# Reading a minibinder interface, one substitution at a time

The starting design is a 63-residue helical minibinder directed at an antitoxin SocA-like Panacea domain-containing protein. Its second helix makes most of the contacts, with a smaller contribution from the first.

Target sequence, possibly a single domain of the protein: MREIADMIIQRANQTDTPVTNLQLQKVMYFLLAFMTNGADGQYKERARRIFEEGNLQAWPYGPVDKATYEKYKKFKDKPIIDENIDVYNIEIDDTLRGWIDELLKINVFNLVRLSHTHDFWKKNEQNIRNGMRPNYSFEDLEGIV

Starting binder sequence: SKEEELAKKQKSLKKVQALVAEVKAEGNSPTYRDFVHYYKMFANLFKGRVKRLEEEIAAEAAQ

Backbone model:
Amino acid sequence: MREIADMIIQRANQTDTPVTNLQLQKVMYFLLAFMTNGADGQYKERARRIFEEGNLQAWPYGPVDKATYEKYKKFKDKPIIDENIDVYNIEIDDTLRGWIDELLKINVFNLVRLSHTHDFWKKNEQNIRNGMRPNYSFEDLEGIV
Amino acid sequence: SKEEELAKKQKSLKKVQALVAEVKAEGNSPTYRDFVHYYKMFANLFKGRVKRLEEEIAAEAAQ
């Protein structure tokens, strides 16, 4: 999940579009979903590797990767500042940049509402509201809507 | 199988296209515009995936 967080923060910096930790967590989830469901299977395999290196959980405000959340929680509700991102090793093409740009335009709380409509979060809603944080599977990213 | 995935993505495409029409019919608030934008992005993804799968199945049948 760190690779995709770095893509989003790098792109946000390049476009002067500040990103908060809440927004980062939502955009990471939806970007993985776009990569998994797109025409080109190379994005799906990259998304699988990114997902397998993370810990994507269902929280009350939608999907969260635990490690990247903990890394950036010090910013609270303020824009993330991270000048230590290794831009040299991040491969981003025009397709990924386009998806990130469009996702960053969507109001973060509308992304939360949309994530709540997805089958995994919806079927686990009562457990989540009772304090559980169940893990997504990679298959839960396929065909979401 | 590719045929099973194709059927699944065609169903997802039909569902998201219905959602676009449904949200557009409900109004034009900033929230509804965000939902329409989101569902259109997925519609485009599913259309692309469906087209790619159809081409691959056709290519395999021609071998």

Along helix 2, binder Phe35, Tyr38, Met41, Phe42 and Leu45 cover a largely hydrophobic surface that includes target Phe30, Phe34, Trp99 and Leu114. Helix 1 reaches target Asn37 and Val145. All structures and binding outcomes described here come from computation, and none has been measured. Each step makes one substitution in the best design so far, and that substitution is carried forward only where stated.

## 1. p.Phe35Ile

Binder Phe35, in helix 2, lies against target Asn110, Arg113 and Leu114. What happens when p.Phe35Ile replaces its ring with a branched chain?

The variant underperforms in silico. Of those target residues, isoleucine reaches only Leu114, and binder Lys15 loses its hydrogen bond to the backbone of target Val145. The broad ring probably spans this patch better.

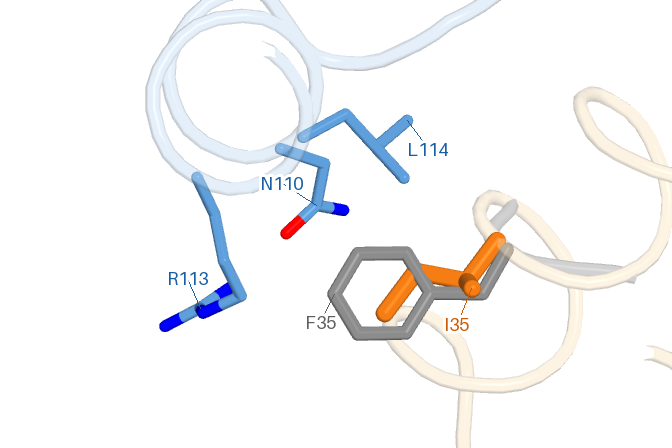
Close-up of p.Phe35Ile, with the old side chain gray, the new one orange, and target Asn110, Arg113 and Leu114 blue. Dashes in these pictures mark polar contacts in a single prediction; only those that persist from model to model count as bonds in the text.

## 2. p.Asp34Pro

In helix 2, binder Asp34 touches target Ile106 and hydrogen-bonds to target Asn110 and the Asn107 backbone. How does p.Asp34Pro fare?

Predicted affinity decreases sharply. Proline only grazes target Asn110, and binder Lys9, Thr31 and His37 also lose contacts. The loss of aspartate's hydrogen bonds is a likely cause, perhaps compounded by the constraint proline places on the backbone.

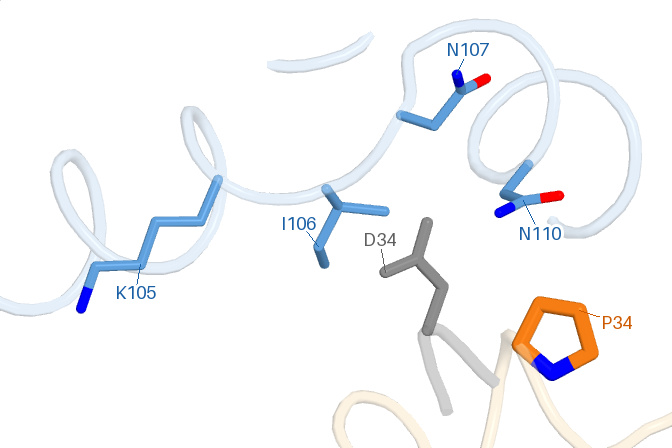
The p.Asp34Pro substitution beside target Ile106, Asn107 and Asn110.

## 3. p.Asp34Trp

What if p.Asp34Trp instead exchanges the same aspartate, with its links to target Asn107 and Asn110, for a large aromatic residue?

This is predicted to be strongly deleterious. The binder cannot be placed reliably, so there are no new contacts to interpret. Taken with the proline result, this suggests that the site favors a small hydrogen-bond acceptor.

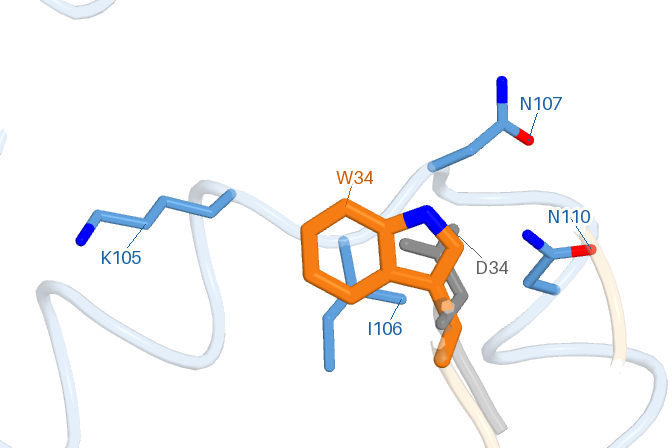
Target Lys105, Ile106, Asn107 and Asn110 around p.Asp34Trp.

## 4. p.Val16Ala

Binder Val16, in helix 1, rests against target Val145. What follows when p.Val16Ala trims it to a methyl group?

The variant comes out ahead in the prediction, and Ala16 is carried forward. Alanine hardly reaches target Val145, whose backbone now hydrogen-bonds to binder Tyr38 instead of binder Lys15. Binder Leu45 also gains contact with target Asn37. Less bulk may let helix 2 settle more closely, and alanine generally suits a helix better than valine does.

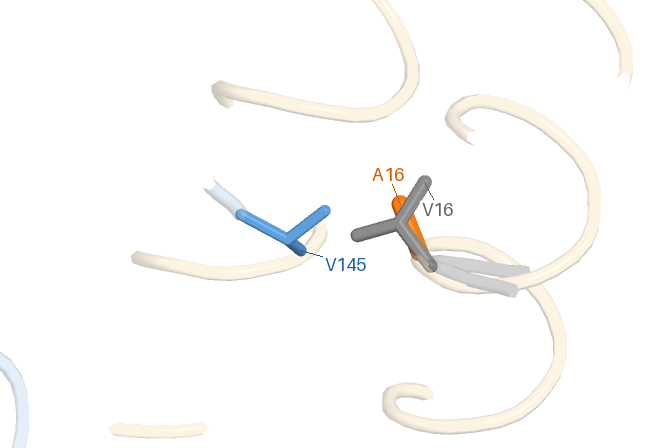
The p.Val16Ala substitution next to target Val145.

## 5. p.Phe35Leu

Binder Phe35 still spans target Asn110, Arg113 and Leu114. How does p.Phe35Leu, which keeps the position hydrophobic, compare?

The substitution is expected to hurt. Like isoleucine, leucine retains only the contact with target Leu114. Since leucine is well suited to helices, the shared shortcoming is probably a lack of reach and flat surface.

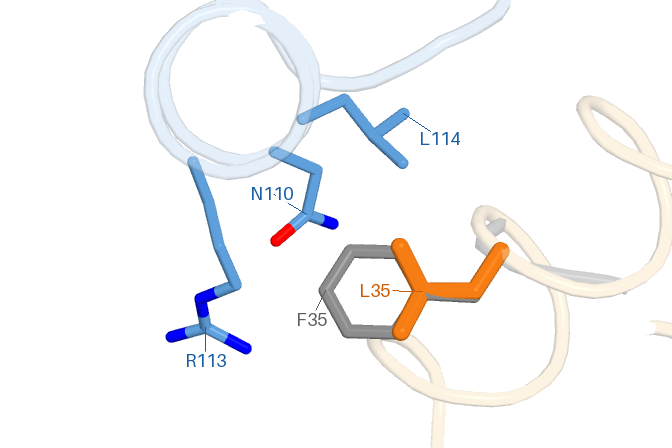
A view of p.Phe35Leu with target Asn110, Arg113 and Leu114.

## 6. p.Leu45Lys

Further along helix 2, binder Leu45 sits among target Phe34, Asn37, Gly38 and Trp99. What does a positive charge, introduced by p.Leu45Lys, do here?

The design falls far behind in the prediction, and no dependable bound arrangement emerges. Burying lysine in this largely nonpolar spot would strip water from its charged tip, a plausible source of the penalty.

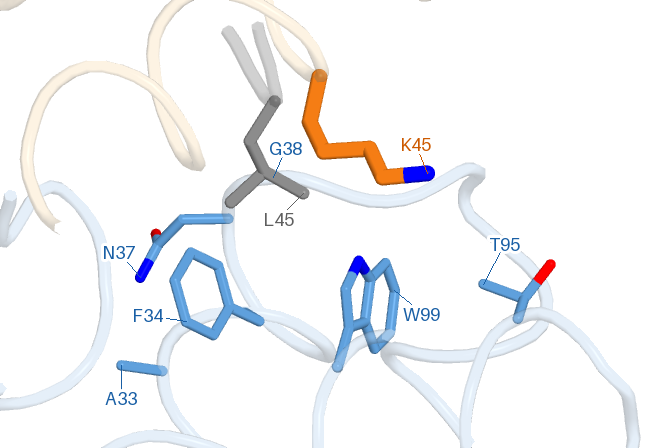
The p.Leu45Lys substitution among target Phe34, Asn37, Gly38 and Trp99.

## 7. p.Phe46Thr

Binder Phe46, in helix 2, meets target Asn37 and Val145. What is the effect of making it small and polar with p.Phe46Thr?

The change is predicted to be neutral. Threonine only brushes target Asn37. Binder Tyr38 gains contact with target Phe34 but loses its hydrogen bond to target His118, while binder Phe42 reaches target Asn37. These adjustments may offset the missing ring. Phe46 stays in the binder.

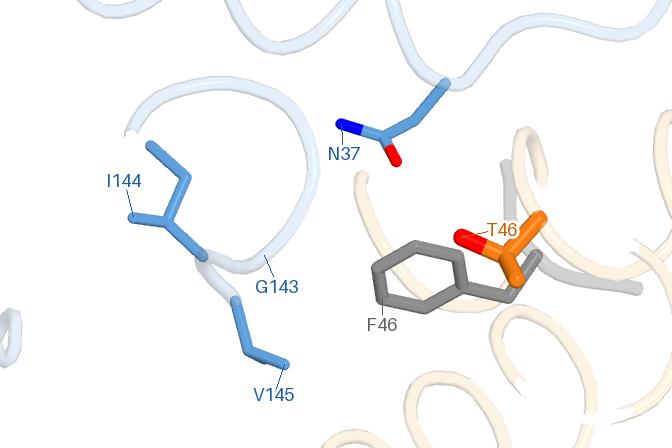
Target Asn37, Gly143, Ile144 and Val145 near p.Phe46Thr.

## 8. p.Ser12Met

Binder Ser12, in helix 1, makes only glancing contact with target Gly143 and Val145. How does the longer side chain of p.Ser12Met perform?

Predicted affinity is about the same, so serine remains. Methionine reaches target Asn37 and Gly143, and binder Lys9, Phe42 and Phe46 gain contacts while binder Leu45 and Arg49 lose some. The gains and losses may roughly cancel.

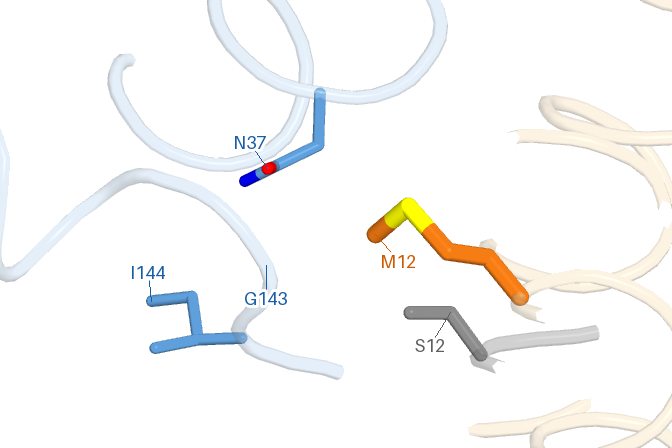
The p.Ser12Met substitution with target Asn37, Gly143 and Ile144.

## 9. p.Tyr38Lys

Binder Tyr38, in helix 2, contacts target Phe30, Leu114 and Val145, and hydrogen-bonds to target His118 and the Val145 backbone. What comes of p.Tyr38Lys?

It underperforms badly in silico, leaving the binder's placement uncertain. A flexible, charged chain is probably a poor replacement for a ring lying among hydrophobic residues at the center of the interface.

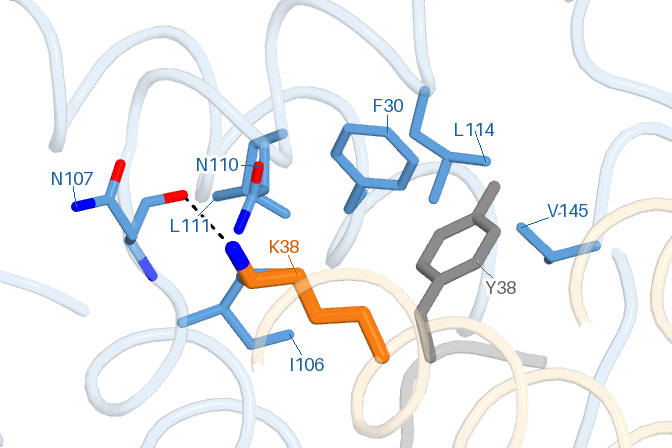
A view of p.Tyr38Lys with target Phe30, Asn110, Leu114 and Val145.

## 10. p.Met41Glu

Binder Met41, one turn further along helix 2, nestles against target Phe34, Trp99 and Glu102. How does the design respond to p.Met41Glu?

Predicted affinity decreases steeply, and the modelled complex is too uncertain for its contacts to be read. Glutamate would put a negative charge beside nonpolar rings and near target Glu102, so both charge burial and repulsion may contribute.

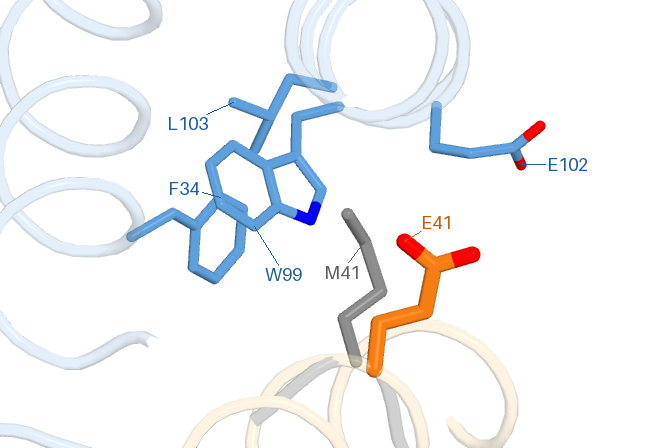
The p.Met41Glu variant laid onto the earlier design's pose, with target Phe34, Trp99, Glu102 and Leu103.

## 11. p.Ser12Leu

Back in helix 1, binder Ser12 skims target Gly143 and Val145. What does p.Ser12Leu change?

The variant comes out about level in the prediction and is not kept. Leucine rests against target Gly143, but binder Lys15 loses contact with target Val145. As with methionine, added hydrophobic surface seems to bring little at this edge of the interface.

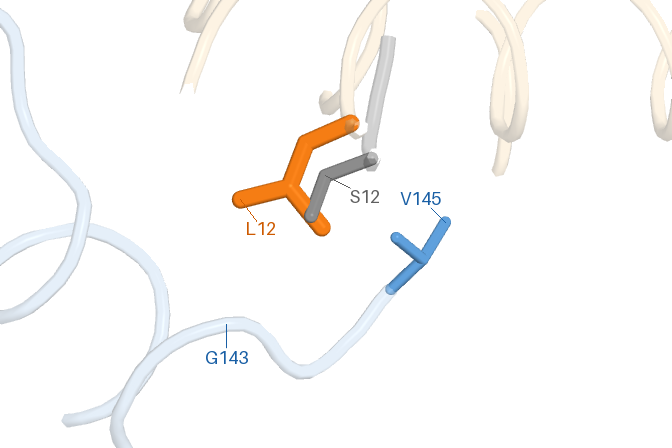
The p.Ser12Leu substitution beside target Gly143 and Val145.

## 12. p.Leu45Val

Binder Leu45 touches target Phe34, Asn37, Gly38 and Trp99. What happens when p.Leu45Val shortens it while keeping it nonpolar?

This is predicted to be beneficial, and Val45 joins Ala16 in the best design so far. Valine keeps all those partners except target Gly38. Binder Lys9, Met41 and Phe42 gain contacts with target Asn37, Leu103 and Ala33, respectively, although binder Phe35 loses target Arg113. The compact side chain may let its neighbors approach more closely.

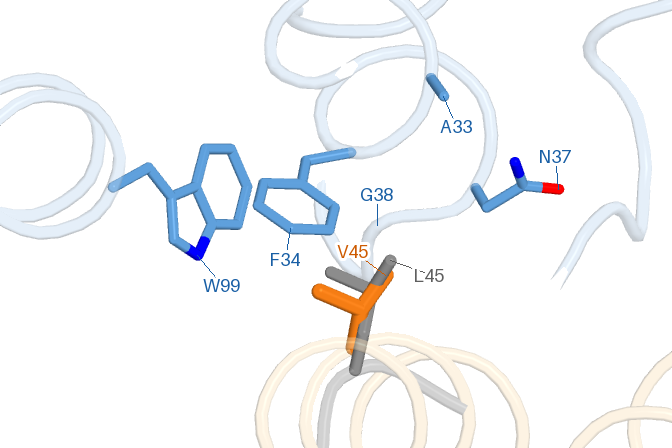
Target Phe34, Asn37, Gly38 and Trp99 surrounding p.Leu45Val.

## 13. p.Phe46Trp

Binder Phe46 now lies against target Asn37, Gly143 and Val145. How does enlarging its ring with p.Phe46Trp turn out?

The substitution is expected to hurt considerably. Tryptophan keeps target Asn37 and Gly143 and hydrogen-bonds to the backbone of target Ile144, but leaves Val145. Binder Arg49 loses its hold on target Ala39, and binder Lys9 its packing with target Asn37. The extra bulk probably disturbs more than the new bond repays.

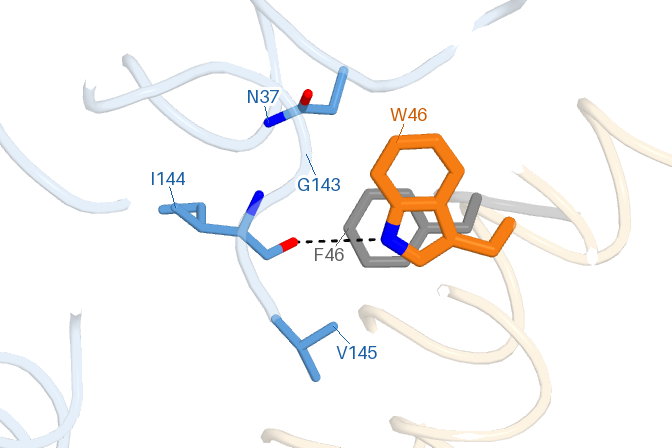
The p.Phe46Trp substitution with target Asn37, Gly143, Ile144 and Val145.

## 14. p.Phe35Val

At this step, binder Phe35 contacts target Asn110 and Leu114. Where does p.Phe35Val leave the design?

It comes out far behind in the prediction. Valine scarcely reaches even target Leu114. Together with isoleucine and leucine, it suggests that smaller aliphatic side chains cannot cover this stretch of target helix.

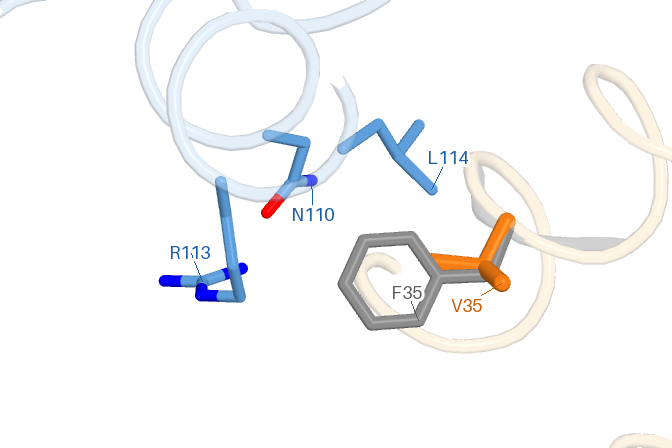
Target Asn110, Arg113 and Leu114 alongside p.Phe35Val.

## 15. p.Phe42Leu

Binder Phe42, in helix 2, lies among target Ala33, Phe34, Ile144 and Val145. What results from removing its ring with p.Phe42Leu?

The variant outperforms the best design so far in silico, and Leu42 is carried forward. Leucine touches only target Phe34 and Val145, but binder Ser12, Phe35 and Tyr38 gain contacts with target Gly143, Arg113 and Phe34, respectively. Binder Tyr38 gives up its hydrogen bonds and its contact with target Val145. A better overall fit may outweigh those losses.

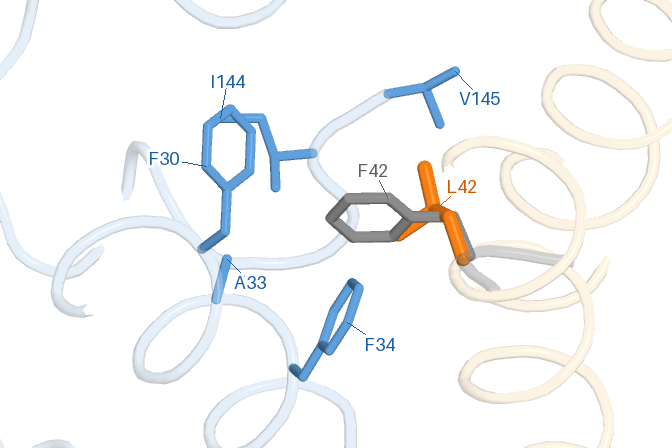
The p.Phe42Leu substitution among target Phe30, Ala33, Phe34, Ile144 and Val145.

## 16. p.Ala16Lys

Binder Ala16, in helix 1, is only just within reach of target Val145. What does lengthening it with p.Ala16Lys do?

Predicted affinity decreases markedly. Lysine does contact target Val145, but binder Ser12 loses its hydrogen bond and packing with target Gly143, and binder Lys9 no longer rests on target Asn37. A long side chain may prop helix 1 away from the target, which also fits alanine's advantage over valine.

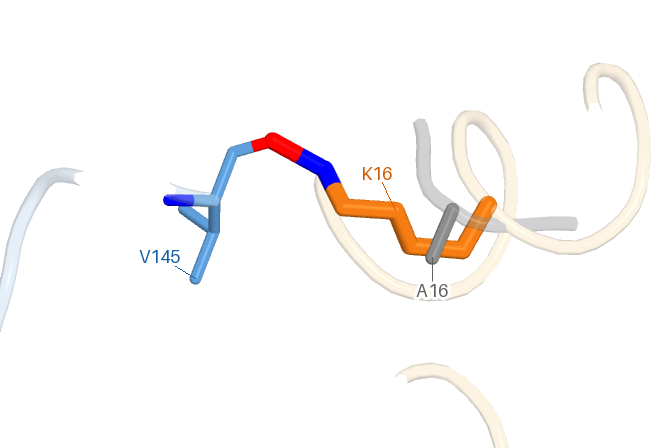
A view of p.Ala16Lys and target Val145.

## 17. p.Leu42Ile

Binder Leu42 sits against target Phe34 and Val145. Does moving its branch point with p.Leu42Ile matter?

The two designs perform about equally in silico, so leucine stays. Isoleucine has the same partners, while binder Tyr38 and Tyr39 gain contacts with target Val145, including a hydrogen bond from Tyr38 to its backbone. Size and hydrophobicity seem to count for more than branching here.

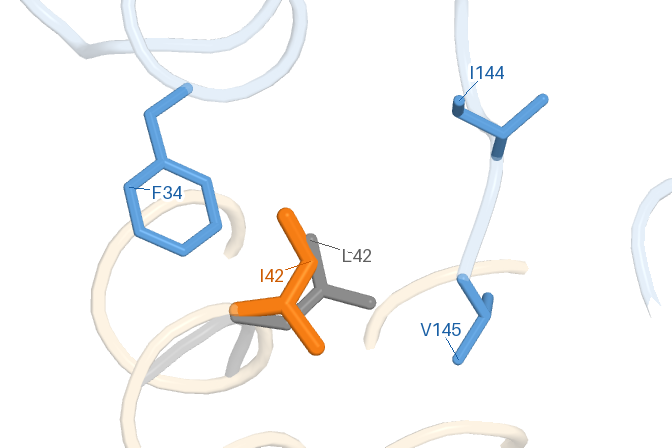
The p.Leu42Ile substitution near target Phe34, Ile144 and Val145.

## 18. p.Val45His

Binder Val45 contacts target Phe34, Asn37 and Trp99. How does the polar ring introduced by p.Val45His fare?

It is predicted to be highly deleterious. Histidine touches target Phe34, Gly38 and Trp99 and hydrogen-bonds to the Gly38 backbone, but binder Lys9 and Ser12 lose contacts with target Asn37 and Gly143. As with lysine, a larger, more polar residue appears ill suited to this site.

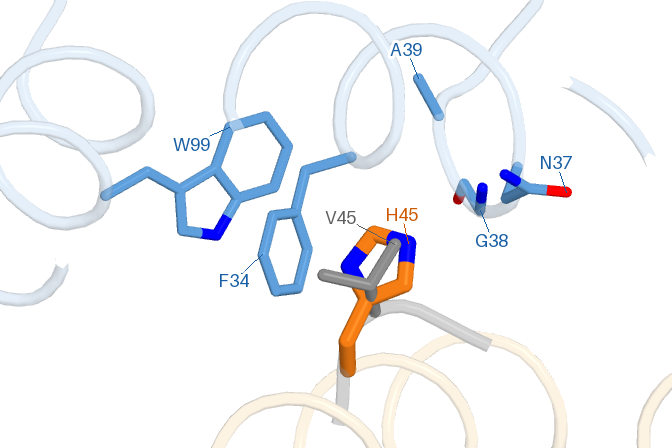
Target Phe34, Asn37, Gly38 and Trp99 around p.Val45His.

## 19. p.Arg52Leu

Binder Arg52, toward the far end of helix 2, leans on target Ala39. What is the effect of removing its charge with p.Arg52Leu?

The substitution is expected to make little difference, and arginine is retained. Leucine also contacts target Ala39, which suggests that this peripheral contact does not depend on charge.

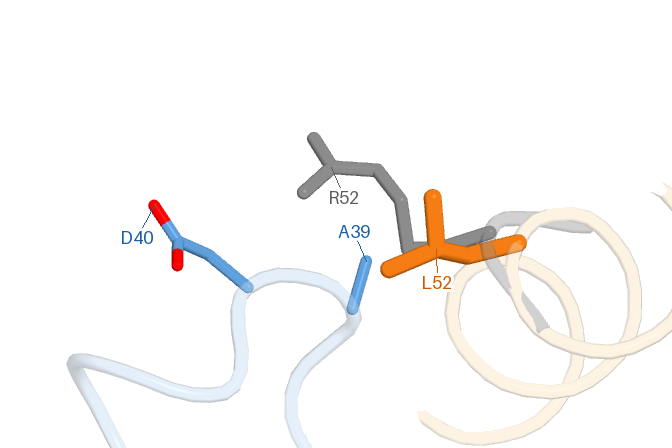
The p.Arg52Leu substitution beside target Ala39 and Asp40.

## The final design

The best design overall combines p.Val16Ala, p.Leu45Val and p.Phe42Leu. It comes out far ahead of the starting design in the prediction, and its interface is modelled with confidence.

Final binder sequence: SKEEELAKKQKSLKKAQALVAEVKAEGNSPTYRDFVHYYKMLANVFKGRVKRLEEEIAAEAAQ

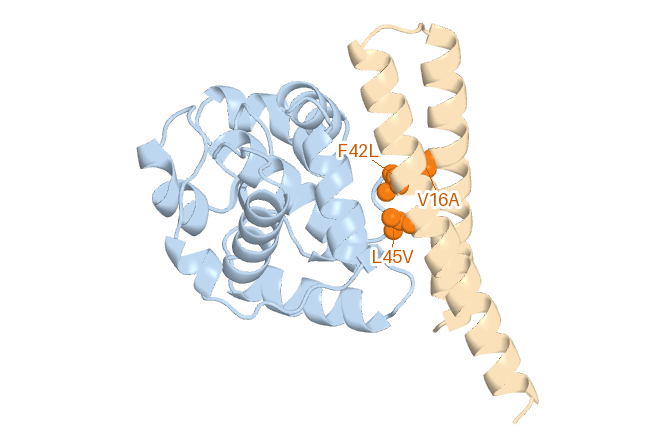
The whole final complex, with the target pale blue, the binder pale orange, and the side chains that differ from the start as orange spheres.

## What this target wants from a binder

The predictions favor an interface carried by helix 2. Binder position 34 suits aspartate, which hydrogen-bonds to target Asn110 and the Asn107 backbone. Binder position 35 prefers phenylalanine to every smaller hydrophobic residue tried. Binder Tyr38 and Met41 supply an aromatic ring and a flexible nonpolar chain against the target's hydrophobic surface.

Elsewhere, the predictions favor modest size: leucine or isoleucine at binder position 42, valine at 45 and alanine at 16. Each retained substitution shrinks a side chain while other residues gain contacts. Binder positions 12 and 52 tolerate the replacements tried, and position 46 accepts phenylalanine or threonine.

The predictions argue against proline or tryptophan at binder position 34, lysine at 16, 38 or 45, and glutamate at 41. They also disfavor histidine at 45 and tryptophan at 46, where a larger side chain gains a hydrogen bond while other parts of the binder lose their hold.